The target is a HIT family protein from Bacillaceae.

Target sequence: METCIFCEIIHKKAEAYIIYENELVCCFLDKFPINKGHVLVVPKKHYQEFSEVDGKSLNEVILISQKVAISLENLLNTDGITIMQENGIFKDVEHYHMHIIPRFKGDGFSW

Starting nanobody, numbered sequentially along the chain rather than by an antibody scheme: DVQLVESGGGLVQPGGSLRLSCAASESISKFYLMAWYRQGPGEQRELVAVILSDDSTNYADSVKGRFTISRDNAKNMVYLLMSNLRPEDTAVYYCNRGLLGPWGQGTQVTVSS

A model of the two together, with the target as the first chain:
């Protein structure tokens, strides 16, 4: 049985800077941020793919992502926010998560 | 869980100064951010000032030039120095190391003549 680092963070077995959590989601800073303040919004239940996430968890991820994005805009005086997720072979961790990425003019990030 | 305790509030005249303190139960050198928020009567809680782990700071437009956030890692304290206080600065002030709570009891600042 493979160990999931996000599950370990959620269960307090691994260290992370947790900025918010409730019964359904855990939000923490990305260890390798694209930009200052890069947050991951992660359902506490372990799902690998977006298509597997139950409706209640999915709704909470979206709602909390909105609140996190608003807070980051104010706190870091951002020029924008990129909200993204990856699935399949492109994700780094086999636990569904949403990226909330503060954006700044000239930050070099593009699609 | 980290405990954060706000103190230093009180009654002050317009134009006066106060220093608020936030004592943490864990080493603040490990925190990515520390922030002060405030909530005035009948208002939503708003960001006042933030200090990041690299000591960079940001302030709400309404307090720029009057308030200074700082920290003392040796004393495990975060401060908000408030100068040239105005009646509209009246609020309960909260410190926090995250974005959405949880919130402590805060410390009341009242600016009135």
């Amino acid at each position: 049985m493979e160990t999931c680092i996000f599950c370990e963070i959620i269960h307090k077995k691994a260290e992370a800077y947790i900025i918010y959590e409730n019964e359904l989601v855990c939000c923490f800073l990305d260890k390798f941020p694209i930009n200052k303040g890069h947050v991951l919004v992660v359902p506490k239940k372990h799902y690998q793919e977006f298509s597997e996430v139950d409706g209640k968890s999915l709704n909470e991820v979206i709602l909390i992502s909105q609140k996190v994005a608003i807070s980051l805009e104010n706190l870091l005086n951002t020029d924008g926010i990129t909200i993204m997720q990856e699935n399949g072979i492109f994700k780094d961790v086999e636990h569904y998560h949403m990226h909330i990425i503060p954006r700044f003019k000239g930050d070099g990030f593009s699609w | 869980d980290v405990q954060l305790v706000e103190s230093g509030g009180g009654l002050v005249q317009p134009g006066g100064s106060l220093r608020l303190s936030c004592a943490a139960s864990e080493s603040i050198s490990k925190f990515y951010l520390m922030a002060w928020y405030r909530q005035g009567p009948g208002e939503q809680r708003e960001l006042v000032a933030v200090i990041l782990s690299d000591d960079s700071t940001n302030y709400a437009d309404s307090v720029k030039g009057r308030f200074t956030i700082s920290r003392d890692n040796a004393k495990n304290m975060v401060y908000l120095l408030m100068s040239n206080l105005r009646p509209e600065d009246t609020a309960v002030y909260y410190c926090n190391r995250g974005l959405l709570g949880p919130w402590g009891q805060g410390t009341q600042v009242t600016v009135s003549s």

All the structures and binding effects described here were predicted by computation, and none was measured.

## Step 1: Y32→S

Y32→S, in the nanobody's CDR1, was predicted to be strongly damaging relative to the starting design, the initial reference. The tyrosine had rested against target Y17, L29 and G37 and formed a hydrogen bond with the G37 backbone. With serine, the complex could not be modelled reliably. Serine keeps a hydroxyl but holds it close to the main chain, so it probably could neither reach G37 nor cover the surface that the ring had covered. The reference kept Y32.

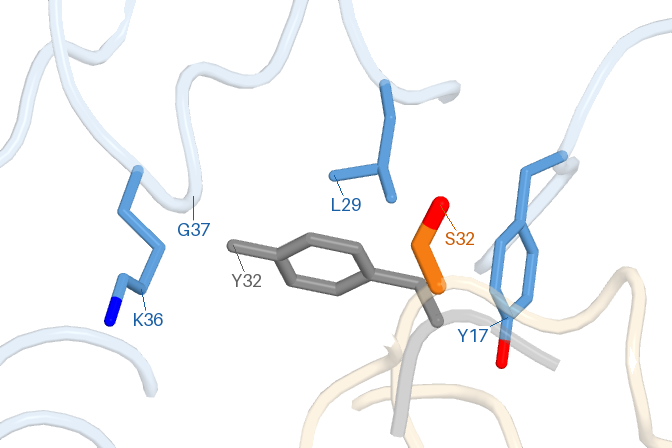
Y32→S near target Y17, L29, K36 and G37, with the old side chain in gray, the new one in orange and the target residues in blue. The close-ups each come from a single predicted structure, whose polar contacts are dashed; a bond that most other predictions lack is treated as absent in the text.

## Step 2: L99→I

In CDR3, L99→I was predicted to be tolerated, with little change either way. Leucine had touched target I19, on a strand, along with S71 and L72. Isoleucine kept I19 and S71 but exchanged L72 for the helix residues V68 and L75. The two side chains are hydrophobic isomers that branch at different carbons, and this largely nonpolar patch seemed to accept either shape. With no clear gain, the reference retained L99.

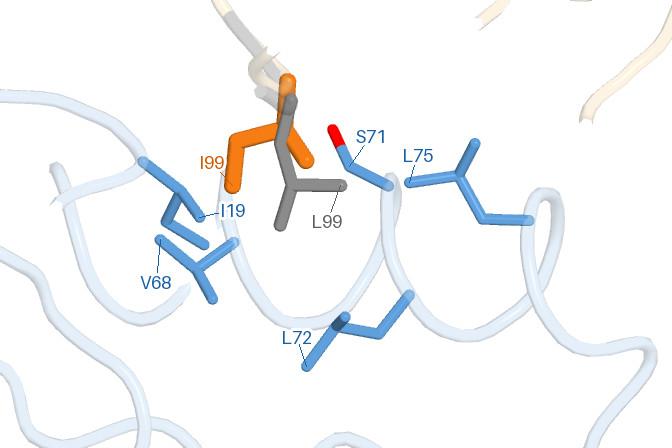
L99→I beside target I19, V68, S71, L72 and L75.

## Step 3: D54→M

The CDR2 mutation D54→M was predicted to be severely damaging. Aspartate had only grazed K36, in a target loop, yet the methionine variant had no dependable placement on the target. So faint a contact did not explain so large an effect. One possibility is that the negative charge complemented the lysine even without close contact, since electrostatic attraction acts over a distance. The mutation was dropped.

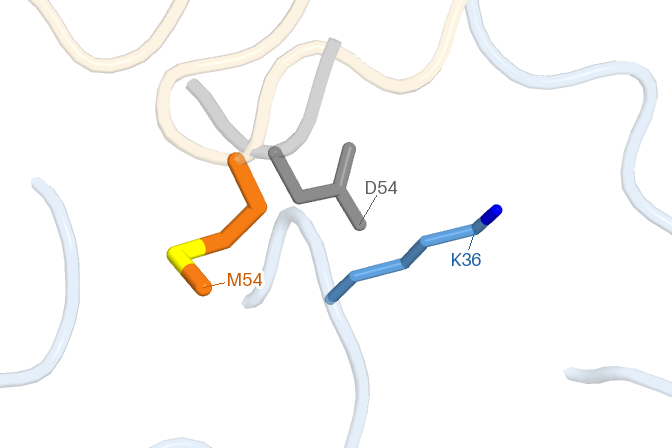
D54→M near target K36.

## Step 4: L33→E

Replacing CDR1 leucine with glutamate, L33→E, was predicted to be highly damaging. The leucine side chain had lain against target L75, while its backbone formed a hydrogen bond with target Y17. No trustworthy complex emerged for the variant. Glutamate has the same backbone groups, so the likelier problem was its carboxylate: a charge placed against a hydrophobic surface gives up water and receives little in return. L33 stayed in the reference.

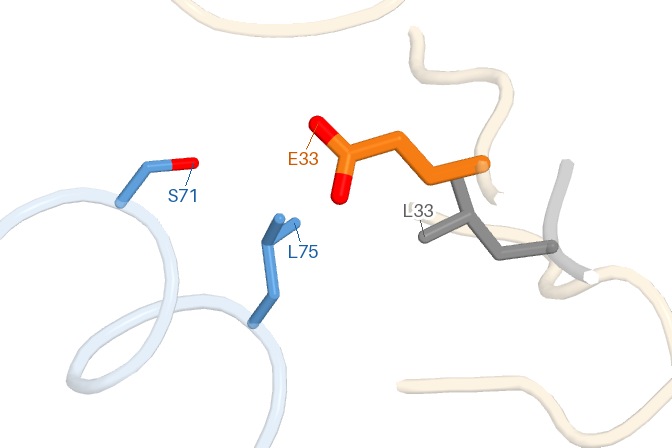
L33→E beside target S71 and L75.

## Step 5: R97→Y

R97→Y, in CDR3, was predicted to be damaging. The arginine's contact had been a hydrogen bond from its backbone to target Y17, and with tyrosine the binding arrangement became uncertain. Because tyrosine could in principle make the same bond, the contacts left this result unexplained. A rigid ring may have altered how the loop sat. The reference was unchanged.

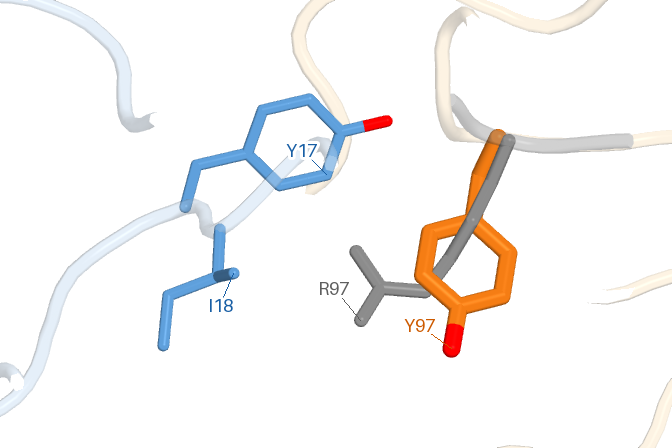
R97→Y near target Y17 and I18.

## Step 6: G98→M

At CDR3 position 98, G98→M was predicted to be strongly advantageous. Glycine, which has no side chain, had scarcely met target I19. Methionine lay along target I18, I19 and Y20, where a loop runs into a strand. Its flexible, nonpolar side chain suits such aliphatic and aromatic neighbours, and it probably buried surface that glycine had left uncovered.

The effects extended to adjacent nanobody residues: L99 gained contact with target V68, while R97 lost its backbone hydrogen bond to target Y17. That bond was evidently dispensable in this setting. The M98 design became the reference.

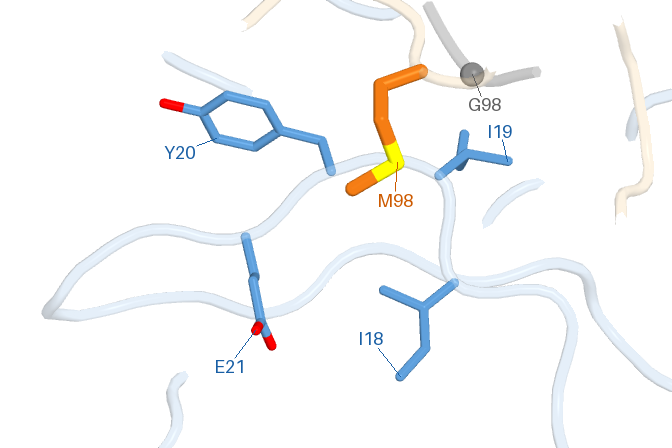
G98→M alongside target I18, I19, Y20 and E21.

## Step 7: L52→F

The prediction for L52→F, in CDR2, was advantageous. Leucine had contacted target K36 and L76. Phenylalanine preserved both contacts and also reached target L75, extending the nanobody's coverage of the helix. A broad, flat ring can lie against leucines and against the hydrocarbon stem of a lysine, so fuller hydrophobic packing was a plausible source of the gain. F52 joined M98 in the reference.

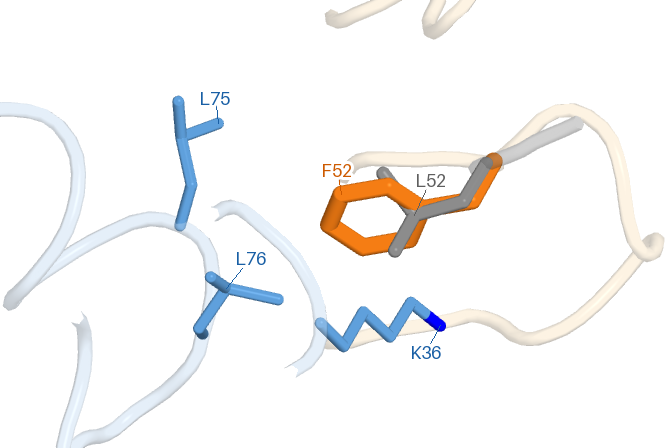
L52→F among target K36, L75 and L76.

## Step 8: L33→Y and L99→I

Together, L33→Y in CDR1 and L99→I in CDR3 were predicted to be advantageous. In the reference, L33 had by now only a marginal contact with target L75. Tyrosine settled against both L75 and target I19, spanning helix and strand. At position 99, leucine and isoleucine each made a backbone-to-backbone hydrogen bond with target I19 and touched V68 and S71, but isoleucine traded side-chain contact with I19 and L72 for contact with Y20. Elsewhere, nanobody Y32 gained packing against target I19 and G37, and M98 recovered a contact with target I18 that had lapsed.

L99→I alone had made little difference in step 2, which hinted that the larger ring at position 33 mattered more. That test used an earlier background, however, so the credit belonged to the pair. Both mutations were carried into the new reference.

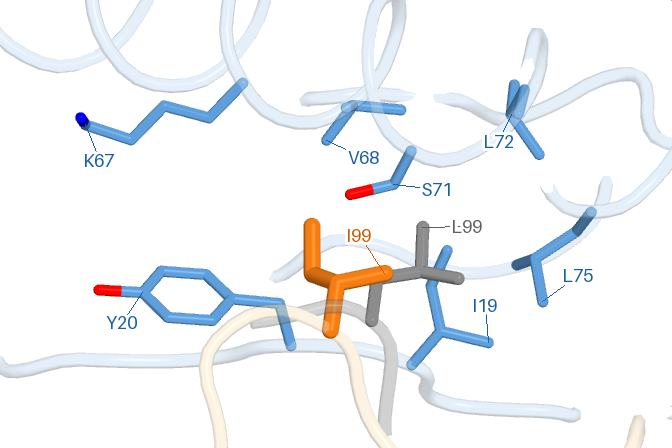
L99→I among target I19, Y20, K67, V68, S71, L72 and L75.

## Step 9: F52→D

F52→D was predicted to be very damaging. The CDR2 ring had covered target K36, L75 and L76, whereas aspartate left the nanobody without a credible modelled position. An acid near a lysine might look attractive, but this position also faced the target's leucines. Taken with step 7, the result suggested that it needed nonpolar bulk, which leucine supplied, phenylalanine supplied better and aspartate lacked. The reference kept F52.

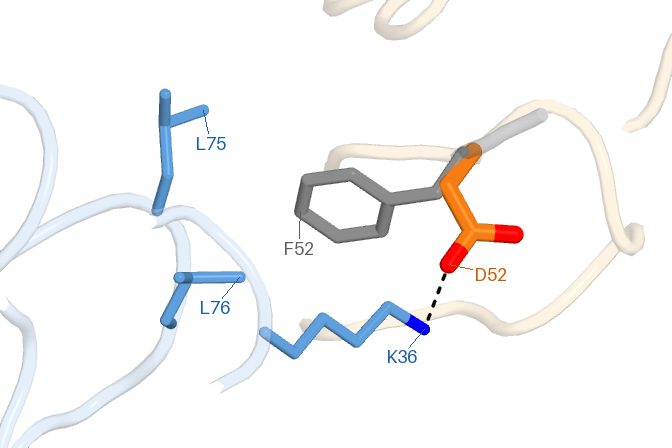
F52→D next to target K36, L75 and L76.

## Step 10: V50→T and S56→G

The CDR2 pair V50→T and S56→G was predicted to be damaging. Threonine maintained valine's contact with target L75, though with a polar hydroxyl in place of a methyl group. Serine had formed a hydrogen bond with target K36, which glycine merely brushed. The cost could have come from the added polarity beside a leucine, the lost hydrogen bond or the extra flexibility of glycine. Neither mutation was tested alone, and neither was retained.

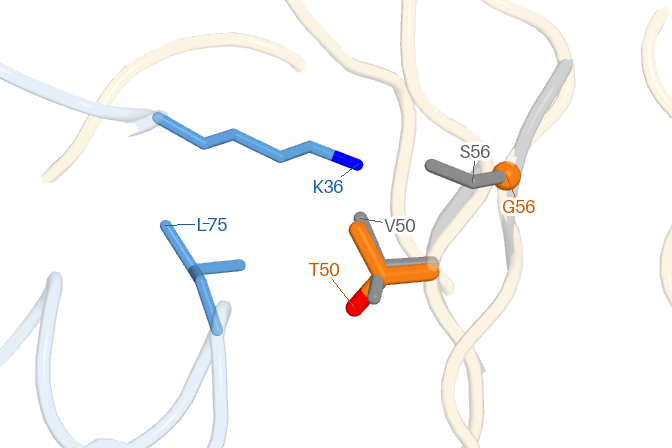
V50→T and S56→G with target K36 and L75.

## Step 11: F31→Y and Y33→A

Combining F31→Y with Y33→A in CDR1 was predicted to be severely damaging. F31 had been only lightly in touch with target Y17, while Y33 had bridged target I19 and L75. The double mutant yielded no reliable model of the complex. Shrinking tyrosine to alanine probably left a gap over hydrophobic surface, consistent with the earlier signs that position 33 needed a sizeable uncharged side chain. The hydroxyl added at position 31 could also have contributed. The reference remained that of step 8.

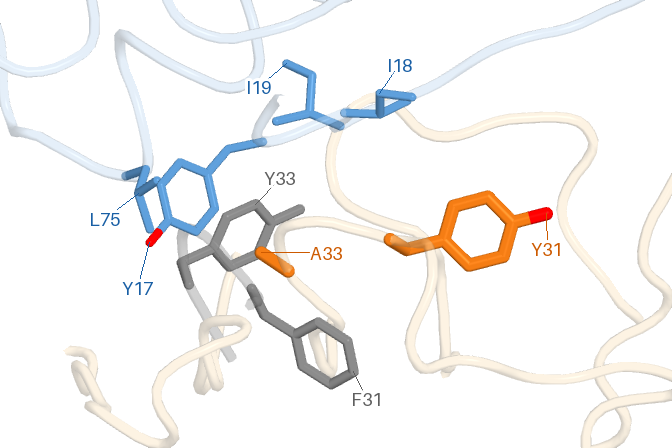
Y33→A and F31→Y near target Y17, I18, I19 and L75.

## Step 12: Y32→S and I99→L

Y32→S in CDR1, made with the CDR3 reversion I99→L, was predicted to be strongly damaging. Y32 had contacted target Y17, I19, L29 and G37, with its hydrogen bond to the G37 backbone. I99 had touched target Y20, V68 and S71 and paired its backbone with that of I19. None of these contacts could be assigned with confidence in the variant.

The serine was the likelier cause, since it had produced a similar result alone in step 1, whereas leucine at position 99 had served in earlier references. The gains made elsewhere apparently did not make the Y32 ring expendable. Both mutations were discarded.

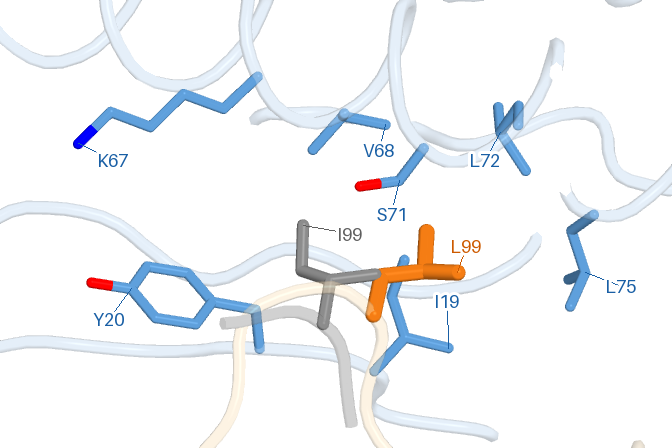
I99→L amid target I19, Y20, K67, V68, S71, L72 and L75.

## Step 13: D54→R

Reversing a CDR2 charge with D54→R was predicted to be damaging. In the current reference, aspartate formed a salt bridge with target K36, a closer interaction than in the starting design. Arginine made no lasting contact with the target. It removed the lysine's oppositely charged partner and may have added repulsion. D54 was kept.

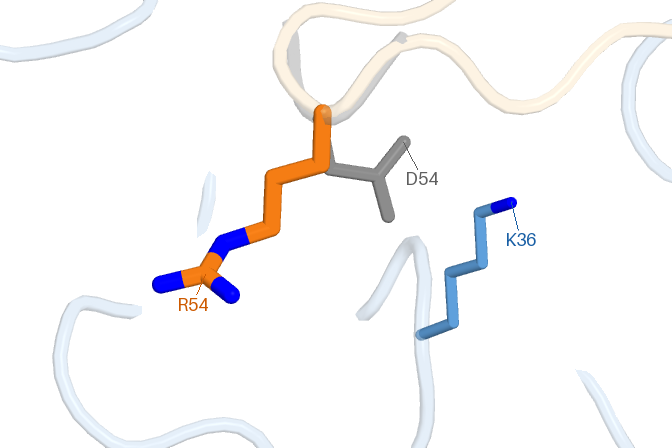
D54→R beside target K36.

## Step 14: D54→M

On the current reference, D54→M was predicted to be damaging, though less so than in step 3. The salt bridge to target K36 disappeared, and methionine found no stable contact to replace it. Since neutral and positive replacements both fared worse, loss of the negative charge was a simpler explanation than repulsion alone. The broader contacts elsewhere may have cushioned the loss this time. The reference again retained D54.

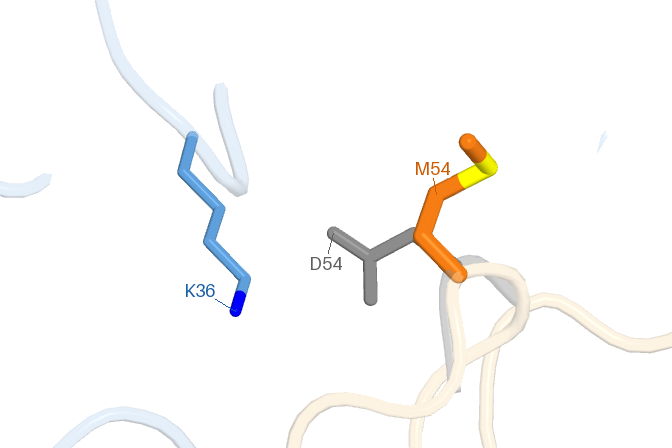
D54→M in the vicinity of target K36.

## Step 15: Y32→K

In CDR1, Y32→K was predicted to be highly damaging. Tyrosine had fitted among target Y17, I19, L29 and G37 and bonded to the G37 backbone, but the lysine variant could not be placed with any certainty. Lysine is long and can donate hydrogen bonds, yet it is narrow, flexible and charged. Alongside the serine results, this suggested that the site called for the broad ring, perhaps with its well-positioned hydroxyl. Y32 remained in the reference.

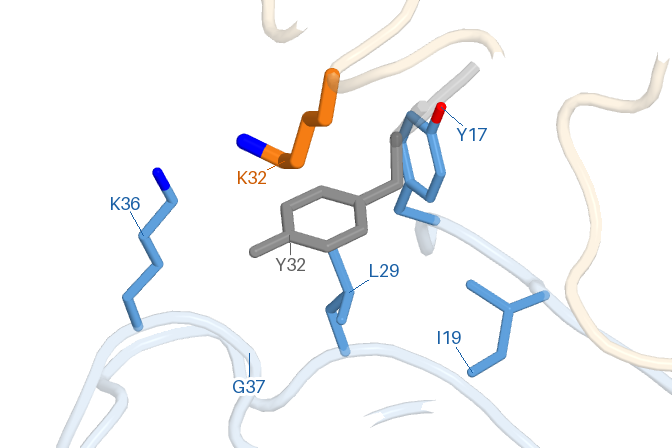
Y32→K among target Y17, I19, L29, K36 and G37.

## Step 16: F31→I

The CDR1 mutation F31→I was predicted to be damaging. Phenylalanine and isoleucine both made only glancing contact with target Y17, so the contacts did not account for the difference. The ring may have helped shape the loop that presents nanobody Y32 and Y33. The reference kept F31.

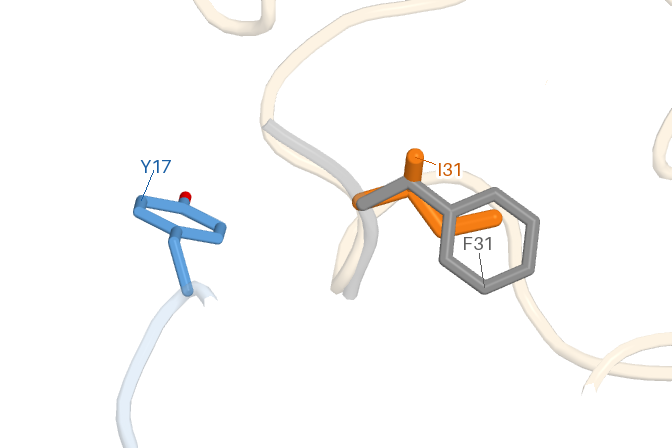
F31→I near target Y17.

## The final design and the target's preferences

The best design overall was the reference from step 8, carrying L33→Y, L52→F, G98→M and L99→I. It was predicted to bind far better than the starting nanobody, and its interface was modelled with confidence.

Final sequence: DVQLVESGGGLVQPGGSLRLSCAASESISKFYYMAWYRQGPGEQRELVAVIFSDDSTNYADSVKGRFTISRDNAKNMVYLLMSNLRPEDTAVYYCNRMILGPWGQGTQVTVSS

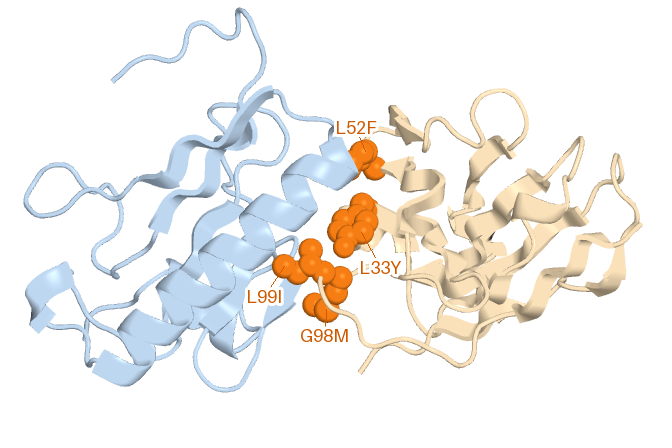
The whole final complex, with the target in pale blue, the nanobody in pale orange and the side chains that differ from the start as orange spheres.

The predictions favored broad hydrophobic coverage of the target from Y17 to Y20 and along the helix from K67 to L76. In CDR1, they favored tyrosine at position 32, covering target Y17, I19 and L29 and bonding to the G37 backbone, and a large uncharged residue such as tyrosine at position 33, between target I19 and L75. In CDR3, methionine at position 98 was much preferred to glycine along target I18 to Y20, while position 99 accepted leucine or isoleucine. In CDR2, phenylalanine at position 52 gave the best coverage of target K36, L75 and L76.

Around this core, the models favored keeping the partners of target K36: an acid at position 54 and, less certainly, serine at position 56. Nanobody V50 lay against target L75. Framework L47 touched target N74 and L75, N58 bonded to the L75 backbone, and L100 met target Y20 and K67, although substitutes for L47, N58 and L100 were never tested.

The predictions argued against serine or lysine at position 32, acids at the hydrophobic positions 33 and 52, loss of the negative charge at position 54 and, probably, a very small residue at position 33. They also favored leaving F31 and R97 in place, even though neither showed substantial target contact in the final model.